# Mutating a nanobody against protein-glutamate methylesterase/protein-glutamine glutaminase

The target was protein-glutamate methylesterase/protein-glutamine glutaminase, possibly just one domain of it.

Target sequence: MSLINMIFIVDDDPIHQQIARIMIERQGISTNIHVFSDAQDVLDHIRHHAEKVDSLPDLILLDLNMPVMDGWEFLDEYTAFYQDLPKRIRIFVLTSSIDEKDKERVRNYGFVSGYLTKPLSKDIIAHLS

Starting nanobody, numbered sequentially along the chain: QVQLVESGGGLVQAGGSLRLSCAASGRDSSNLYMGWFRQAPGKEREIVGAITYPRDKTYYADSVRGRVTISRDYAQNTVYLQMNSLKPEDTAVYYCAAISASEKRSIRRIEYYEYWGQGTQVTVSS

Modelled complex:
Amino acid sequence: MSLINMIFIVDDDPIHQQIARIMIERQGISTNIHVFSDAQDVLDHIRHHAEKVDSLPDLILLDLNMPVMDGWEFLDEYTAFYQDLPKRIRIFVLTSSIDEKDKERVRNYGFVSGYLTKPLSKDIIAHLS
Amino acid sequence: QVQLVESGGGLVQAGGSLRLSCAASGRDSSNLYMGWFRQAPGKEREIVGAITYPRDKTYYADSVRGRVTISRDYAQNTVYLQMNSLKPEDTAVYYCAAISASEKRSIRRIEYYEYWGQGTQVTVSS
């Protein structure tokens, strides 16, 4: 099992944030987990550190339903600049939505690595590493 | 039913300031995400900014960032838009709008706003 150097969890719900952090820590795939309640803060971070590979995440777990900037708005903005980054950041949608239209819509974003339904489980986490 | 009433519009010189108010009333009017929109002549209605409930997180459009502030008075169930350093390009009808917070929808998307005020005119002279 490979270690992941830096993971961002993007979810406005503090209970969902805590569950994801605990599951990732218990599986031992990363000790460097950053939690964001506002997706705009993630975009700002990535833009600010765009030339510093070690300051960028290797993996983002992104919720779709958030009040200030939703996951779709994040993906649309990320489309505009991800090719200029010094590494590929793996993005997985991790959401409660079971709507097949949402799953199909995510496929339109070529840089998204997968669509995961909450809750995060041992089997899902093994798949991330 | 939620009702929104804007006030505070008027004529102001460029570089000046203006504060708009949006009073919310009616059933379930205390747990709303609130947004400010504007529509200039010949243009589509666009977001100016918005505020969430209950954490009062804000969003501001790039065209007004740094010049506007949204705040909320829970006692009066009123949201304010403070506009500073006004430009002639800010001339528009300004609308207050709302989303039920229970829907947890993005405050940035105009299509999610369910309730709308009648609008108040802001005119910025050069």
């Amino acid at each position: 099992m490979s270690l992941i150097n830096m993971i961002f969890i993007v979810d406005d719900d503090p209970i969902h944030q805590q569950i994801a952090r605990i599951m990732i820590e218990r599986q031992g795939i990363s000790t460097n987990i950053h939690v964001f309640s506002d997706a705009q803060d993630v975009l700002d971070h990535i833009r600010h550190h765009a030339e510093k590979v070690d300051s960028l995440p290797d993996l983002i777990l992104l919720d779709l339903n958030m009040p200030v900037m939703d996951g779709w708005e994040f993906l649309d903005e990320y489309t505009a600049f991800y090719q200029d980054l010094p590494k590929r950041i793996r993005i997985f949608v991790l959401t409660s939505s079971i709507d097949e239209k949402d799953k199909e819509r995510v496929r339109n974003y070529g840089f998204v690595s997968g669509y995961l339904t909450k809750p995060l489980s041992k089997d899902i986490i093994a798949h991330l590493s | 039913q939620v009702q929104l009433v804007e006030s505070g519009g008027g004529l102001v010189q460029a570089g000046g300031s203006l504060r708009l108010s949006c009073a919310a009333s009616g059933r379930d009017s205390s747990n709303l995400y609130m947004g400010w929109f504007r529509q200039a002549p010949g243009k589509e209605r666009e977001i100016v900014g918005a505020i969430t409930y209950p954490r009062d997180k804000t969003y501001y459009a790039d065209s007004v960032r740094g010049r506007v502030t949204i705040s909320r008075d829970y006692a009066q169930n009123t949201v304010y838009l403070q506009m500073n350093s006004l430009k002639p390009e800010d001339t528009a009808v300004y609308y207050c709008a709302a989303i039920s917070a229970s829907e947890k929808r993005s405050i940035r998307r105009i299509e999610y706003y369910e309730y709308w005020g009648q609008g108040t005119q802001v005119t910025v002279s050069s």

Nothing was measured in the lab; every structure and outcome here came from computational prediction.

## CDR1, CDR3 and the target's loops

The first variant had glycine in place of Ser30, histidine in place of Tyr33 and arginine in place of Lys104. In CDR1, Ser30 made no lasting contact and Tyr33 rested against the target's Pro67; in CDR3, Lys104 formed a salt bridge with the target's Asp12. Carrying these mutations, the nanobody was predicted to bind worse than the starting design, which remained the template. It could not be placed reliably, so the structure did not show which mutation was responsible.

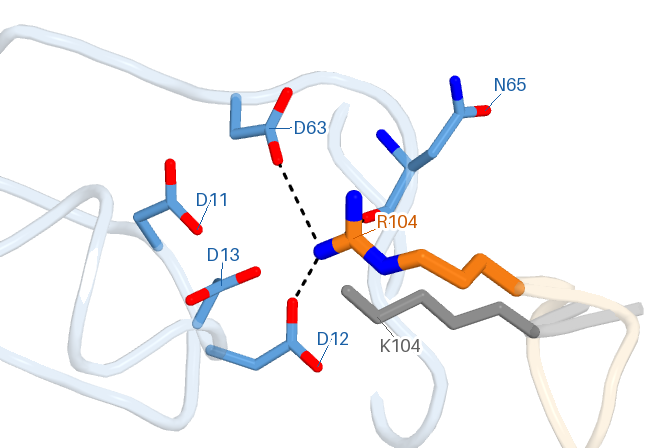
Arginine (orange) in place of Lys104 (gray), with target residues including Asp12, Asp13 and Asp63 in blue. Throughout, dashed lines are the polar contacts of just the one model drawn; the text follows the consensus of the predictions, so the two can differ.

Next came tryptophan in place of Tyr33 and glycine in place of Ser106. The tyrosine lay on the target's Pro67, while the serine sat against its Asp70 and hydrogen-bonded to its Glu73. The computed verdict was a severely impaired binder, again with no dependable placement. Glycine has no hydroxyl to offer Glu73, and the larger indole may have fitted poorly over the proline.

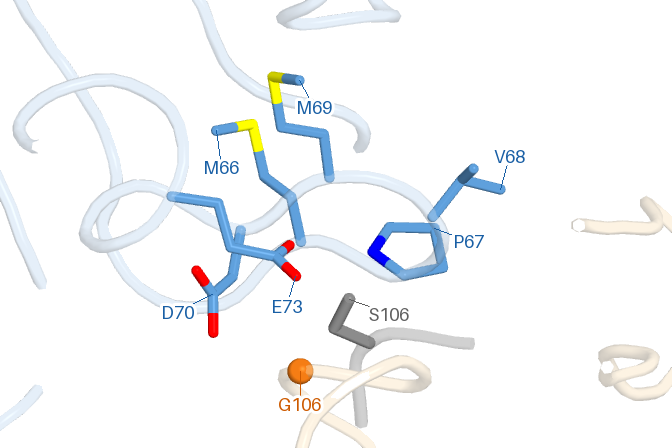
Glycine in place of Ser106, near the target's Asp70 and Glu73.

Once glycine stood in place of Glu103, which had no stable contact, and asparagine in place of Lys104, the partner of the target's Asp12, the nanobody became a tighter binder in the prediction. This was the new template. The backbone of Gly103 hydrogen-bonded to the target's Asn65, and Asn104 bonded to both Asp12 and the Asn65 backbone. Thr52 in CDR2 also settled against the target's Pro67. Smaller, neutral residues probably let CDR3 sit closer, though the two mutations could not be separated.

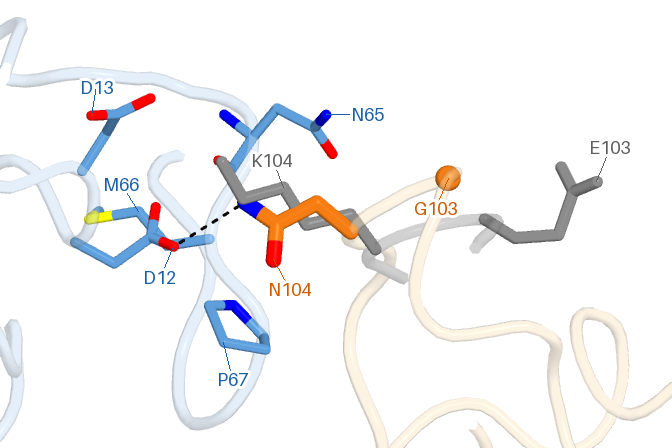
Glycine in place of Glu103 and asparagine in place of Lys104, by the target's Asp12 and Asn65.

Another variant put asparagine in place of Arg55, lysine in place of Arg105 and phenylalanine in place of Tyr112. Arg55, in CDR2, had grazed the target's Asp12 and Pro14, the binder's Arg105 had skimmed Asn65, Met66 and Pro67, and Tyr112 had no regular partner. Predicted binding improved, and all three were carried forward. Asn55 made no lasting contact, Lys105 kept the same faint ones, and Phe112 just reached the target's Asp70. Such marginal changes did not explain the gain.

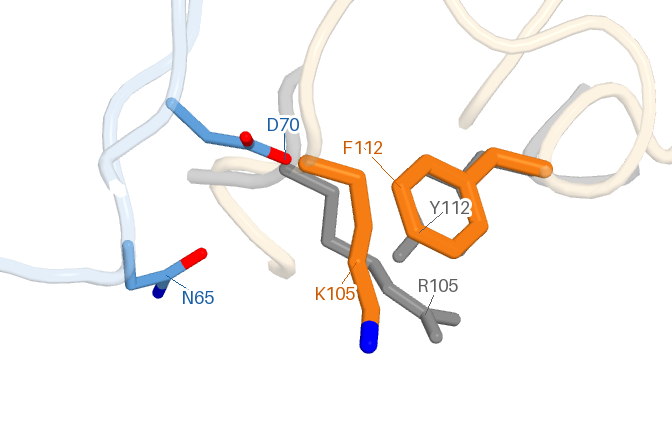
Lysine in place of the binder's Arg105 and phenylalanine in place of Tyr112, with the target's Asn65 and Asp70.

## The target's surface from Pro67 to Glu73

Phenylalanine in place of Tyr33 was then combined with asparagine in place of Thr52 and valine in place of Ile107. Tyr33 and Thr52 both leaned on the target's Pro67; Ile107 made a backbone-to-backbone hydrogen bond with that proline and lay against Val68. With these mutations the nanobody was expected to bind far worse than the template, and no trustworthy complex emerged. Each looked modest, but together they may have loosened the fit around this small hydrophobic patch.

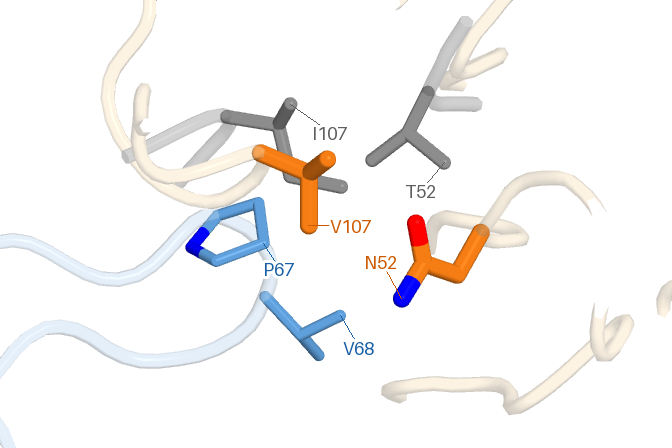
Asparagine in place of Thr52 and valine in place of Ile107, beside the target's Pro67 and Val68.

The following variant had glutamine in place of Gly103, aspartate in place of Ile107 and histidine in place of Arg108. In this template's model, Gly103 only brushed the target's Asn65, Ile107 held Pro67 and Val68, and Arg108 hydrogen-bonded to the Val68 backbone while lying along Val68, Met69 and Glu73. The prediction was of a badly impaired binder. It docked differently, with none of the new residues in sustained contact. Aspartate probably suited neither the hydrophobic patch nor its acidic surroundings, and histidine lacked arginine's reach.

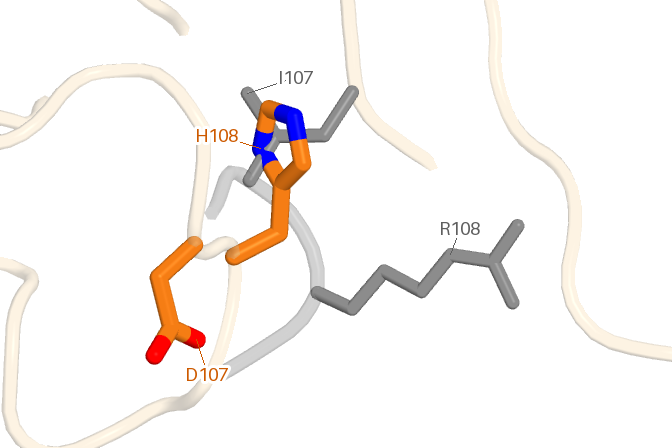
Histidine in place of Arg108 and aspartate in place of Ile107, with the old binder laid onto the new pose and no target residue near enough to draw.

Proline in place of Ser106, asparagine in place of Arg108 and threonine in place of Arg109 altered three residues that met the target's Glu73. Arg109 had formed salt bridges with Asp70 and Glu73, despite lying near the like charge of the target's own Arg105. Once these mutations were in, the nanobody became a much weaker binder in the model. It adopted another orientation, and all three positions lost their contacts. Removing a hydroxyl and two positive charges presumably left little to hold the acidic patch.

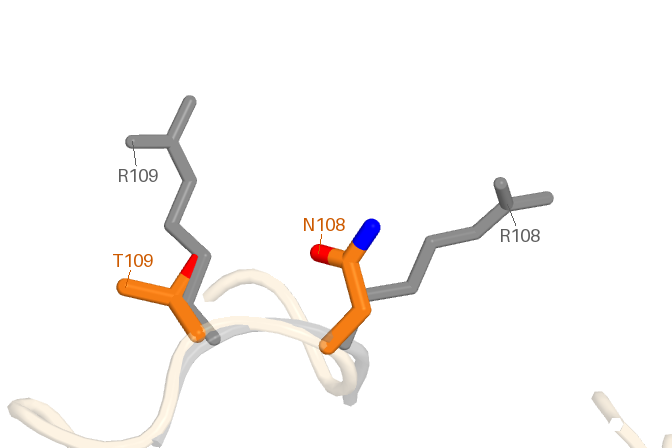
Asparagine in place of Arg108 and threonine in place of Arg109, with the old binder superposed on the new pose and no target residue within drawing distance.

## CDR2 at Val68, and neighboring CDR3 contacts

The next mutations were arginine in place of Lys57, aspartate in place of Ser100 and leucine in place of Ile110. Lys57 rested on the target's Val68, and the other two had no persistent contact. Computed binding improved, and this variant became the template. Arg57 still lay on Val68, while Asp100 and Leu110 stayed out of contact. Arginine's flat guanidinium may have covered the valine better, or the others may have shaped CDR3, but the contacts gave no clear reason.

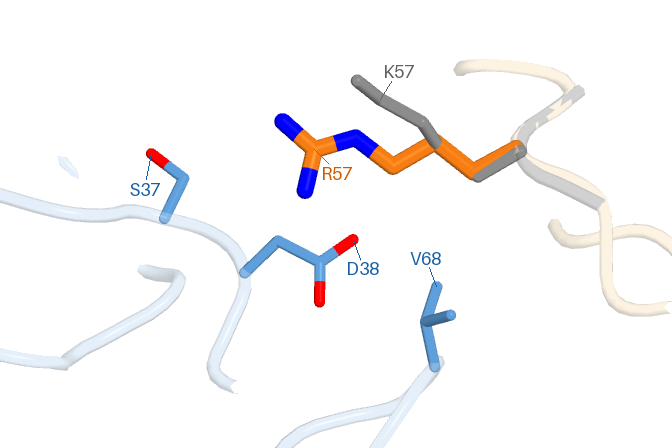
Arginine in place of Lys57, near the target's Ser37, Asp38 and Val68.

Arginine in place of Lys105 was paired with tyrosine in place of Ser106. The lysine had only skimmed the target's Asn65 to Pro67, whereas the serine was tucked against Asp70 and bonded to Glu73. Bearing this pair, the nanobody was predicted to bind far worse than the template and could not be docked convincingly. Earlier designs had docked with arginine at 105, so I suspected the tyrosine, a large ring where a small hydroxyl had fitted.

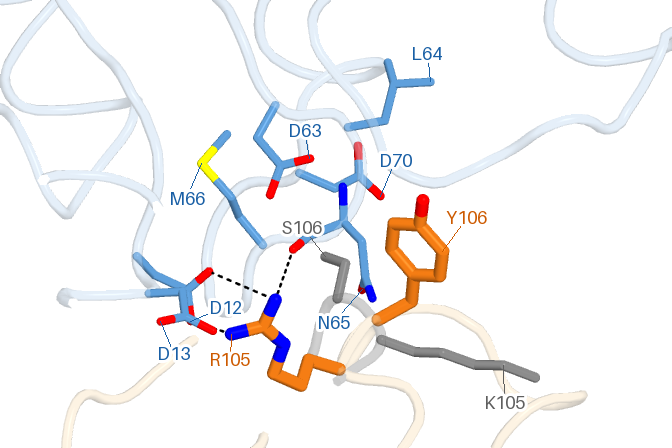
Arginine in place of Lys105 and tyrosine in place of Ser106, with target residues including Asn65, Met66 and Asp70.

Phenylalanine in place of Tyr33 came up again, now with tyrosine in place of Arg57; the old residues lay on the target's Pro67 and Val68, respectively. The modelled result was a heavily impaired binder. Yet Phe33 still met Pro67 and Tyr57 still met Val68, so the contacts did not account for it. The missing hydroxyl at 33, or the lost positive charge near the target's Asp38, may have mattered.

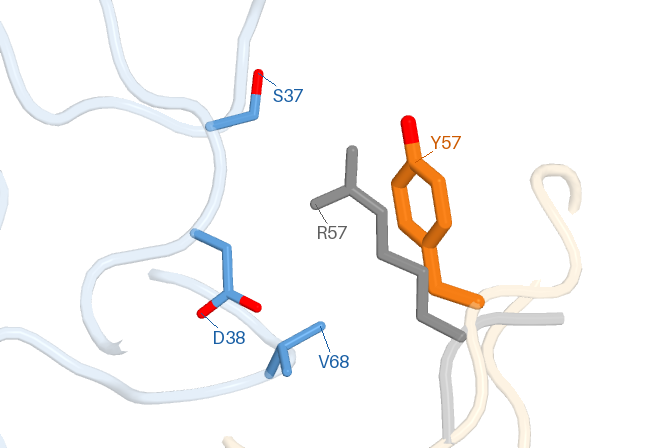
Tyrosine in place of Arg57, with the target's Ser37, Asp38 and Val68.

## CDR3 at Asp12, Asn65 and Glu73

One variant had valine in place of Thr58, which grazed the target's Val68, and aspartate in place of Asn104, which hydrogen-bonded to its Asp12 and Asn65 backbone. With both introduced, the nanobody became a far weaker binder by prediction. Val58 grazed Val68 as before. Asp104 still touched Asn65 but had lost the hydrogen bonds and brought its negative charge close to Asp12. Trading an amide donor for a repelled carboxylate was the likelier cause.

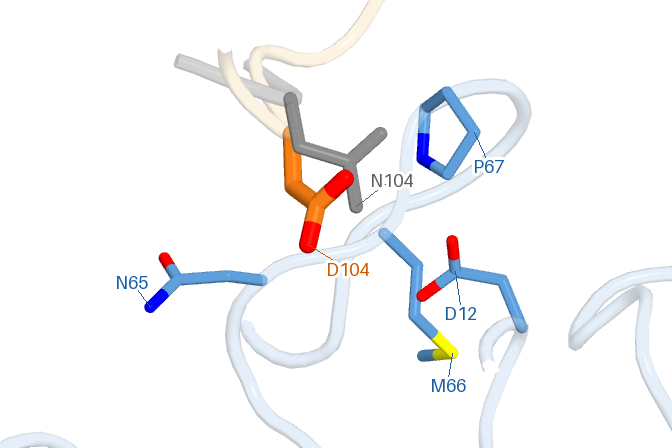
Aspartate in place of Asn104, next to the target's Asp12 and Asn65.

Leucine in place of Asn104 came with isoleucine in place of Arg108. The asparagine had linked the target's Asp12 and Asn65; the arginine had bonded to its Val68 backbone and lain along Met69 and Glu73. Relative to the template, expected binding deteriorated sharply, and the placement was uncertain. Neither new side chain can donate a hydrogen bond, so greasy surface probably could not stand in for those polar contacts.

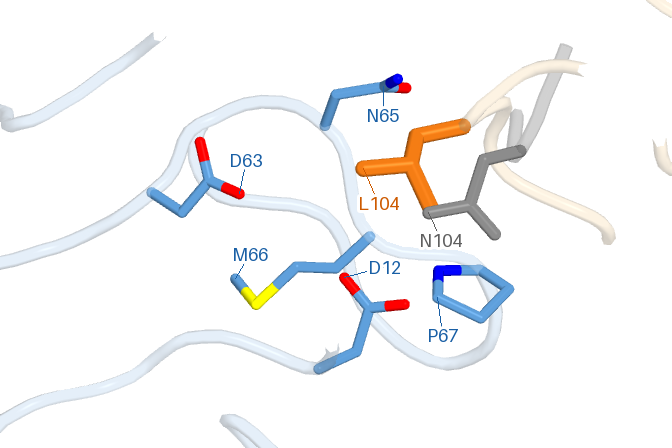
Leucine in place of Asn104, with the variant laid onto the earlier design's pose beside the target's Asp12 and Asn65.

Three starting residues then returned together: lysine in place of Arg57, lysine in place of Asn104 and arginine in place of Lys105. The outgoing residues had, in turn, covered the target's Val68, bonded to Asp12 and Asn65, and brushed Asn65 to Pro67. So mutated, the nanobody was computed to bind worse than the template. Positions 57 and 105 kept their contacts, while Lys104 formed salt bridges with Asp12 and Asp13 but missed the Asn65 backbone. Those charge pairs apparently did not make up for what the reversions cost.

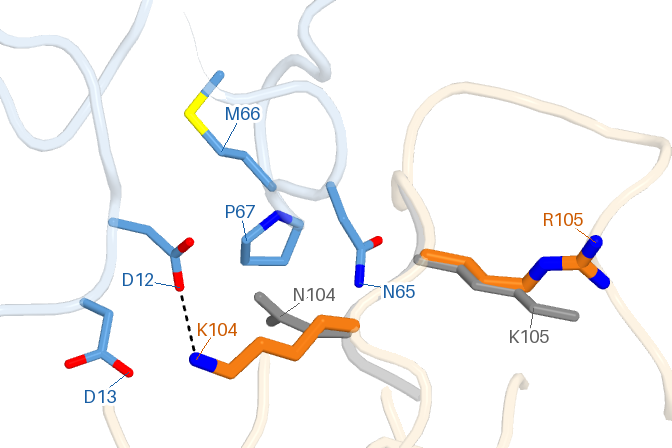
Lysine in place of Asn104 and arginine in place of Lys105, by the target's Asp12, Asp13 and Asn65.

Isoleucine in place of Lys105 and alanine in place of Arg108 removed a light touch on the target's Asn65 to Pro67 and a fuller grip on its Val68, Met69 and Glu73. The prediction called this a greatly impaired binder, with no credible binding position. Alanine offers neither arginine's long stem nor its donors, making it the more obvious suspect, though the binder also lost a positive charge at 105.

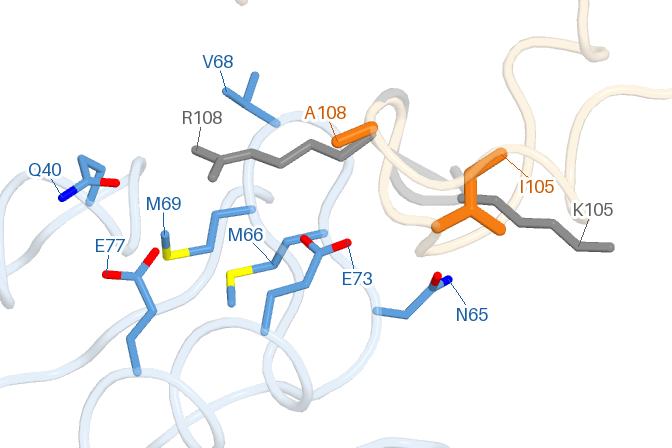
Isoleucine in place of Lys105 and alanine in place of Arg108, with the variant laid onto the earlier design's pose near the target's Val68, Met69 and Glu73.

Alanine in place of Gly103 was tried with lysine in place of both Arg108 and Arg109. The glycine's backbone had bonded to the target's Asn65, Arg108 had held Val68, Met69 and Glu73, and Arg109 had bridged Asp70 and Glu73. Once these changes were made, the nanobody became a much weaker binder in the calculation. Lys108 kept the Val68 backbone bond and paired with Glu73, but Ala103 and Lys109 lost their contacts, as did the unmutated Ser106. Preserving charge was not enough; arginine's broader head group, glycine's flexibility or both may have been needed to seat the loop.

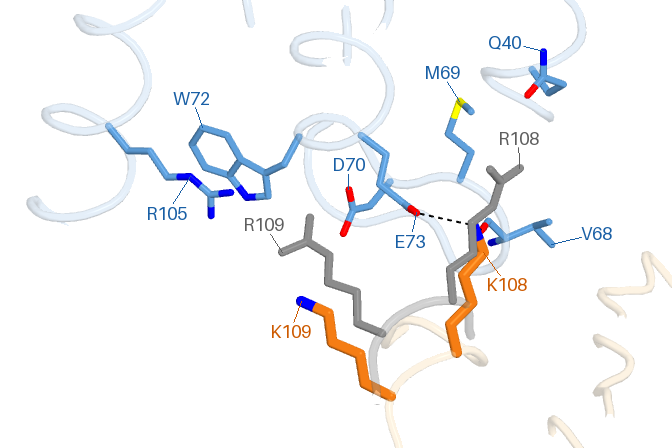
Lysine in place of Arg108 and Arg109, with target residues including Val68, Asp70 and Glu73.

A further variant had methionine in place of Tyr33 and serine in place of Thr52, both formerly against the target's Pro67, plus arginine in place of Asn104, the link to Asp12 and Asn65. Modelled binding deteriorated. Met33 stayed on Pro67, but Ser52 left it and only grazed Val68. Arg104 kept the Asn65 backbone bond and formed salt bridges with the target's Asp12 and Asp63, while Arg57 and Arg108 gained bridges to its Asp41 and Glu77. Poorer coverage of the proline may have outweighed these charge pairs.

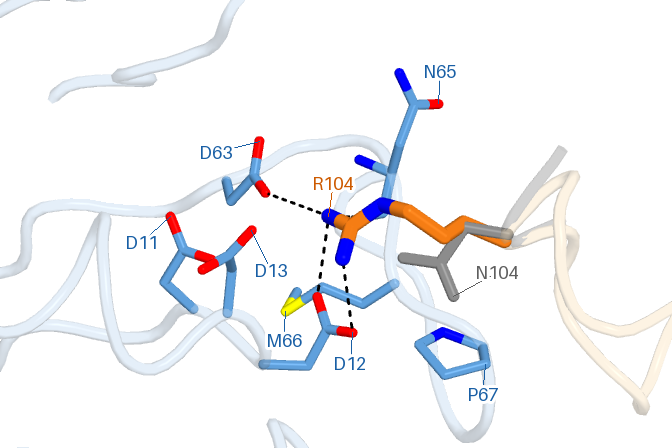
Arginine in place of Asn104, near the target's Asp12, Asp63 and Asn65.

Asparagine in place of Gly103 and isoleucine in place of Arg109 changed the residues that bonded to the target's Asn65 and bridged its Asp70 and Glu73. Carrying them, the nanobody was predicted to bind far worse than the template. Asn103 merely brushed Asn65, and Ile109 touched Glu73 without any salt bridge. Relief from the target's nearby Arg105 seemed to count for less than the lost polar contacts.

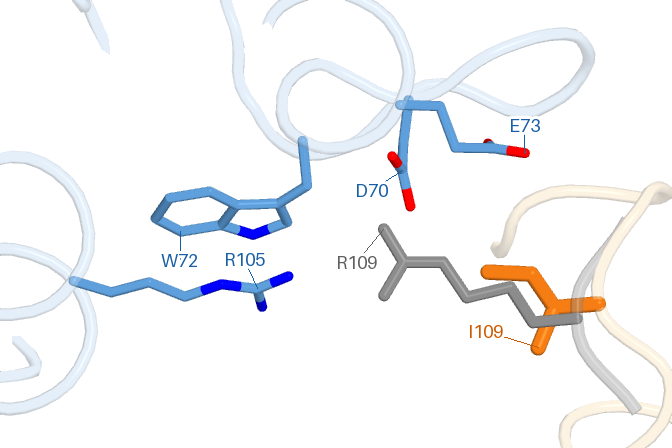
Isoleucine in place of Arg109, with the target's Asp70, Trp72, Glu73 and Arg105.

## The interface as a whole

The best design was the last template, which differed from the start at Asn55, Arg57, Asp100, Gly103, Asn104, Lys105, Leu110 and Phe112. It was predicted to bind far better than the starting nanobody, although confidence in its interface was only moderate.

Final sequence: QVQLVESGGGLVQAGGSLRLSCAASGRDSSNLYMGWFRQAPGKEREIVGAITYPNDRTYYADSVRGRVTISRDYAQNTVYLQMNSLKPEDTAVYYCAAIDASGNKSIRRLEFYEYWGQGTQVTVSS

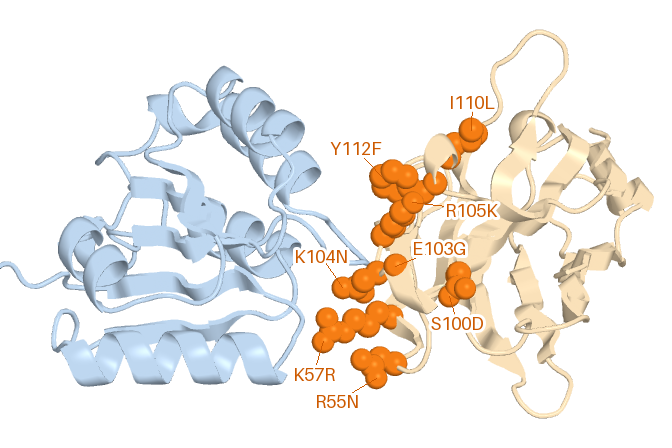
The whole final complex, with the target pale blue, the binder pale orange and side chains that differ from the start as orange spheres.

The predictions favored a binder that followed the target's loop from Asn65 to Asp70, with CDR3 making most of the contacts. At one end, they preferred glycine at 103 and a neutral amide at 104, hydrogen-bonding to Asn65 and Asp12. In the middle, Tyr33, Thr52, Arg57 and Ile107 covered the target's Pro67 and Val68, while Ile107 and Arg108 bonded to that backbone. At the other end, the target's Asp70 and Glu73 were best met by a small hydroxyl at 106 and arginines at 108 and 109.

Mutations always came in groups, so these preferences remained inferences. The models argued against acidic residues at 104 or 107, bulk at 106, replacing Tyr33 or Gly103, and exchanging Arg108 or Arg109, even for lysine. Extra salt bridges did not guarantee better predicted binding; what the predictions favored was close packing and backbone hydrogen bonds, with positive charge placed at Asp70 and Glu73.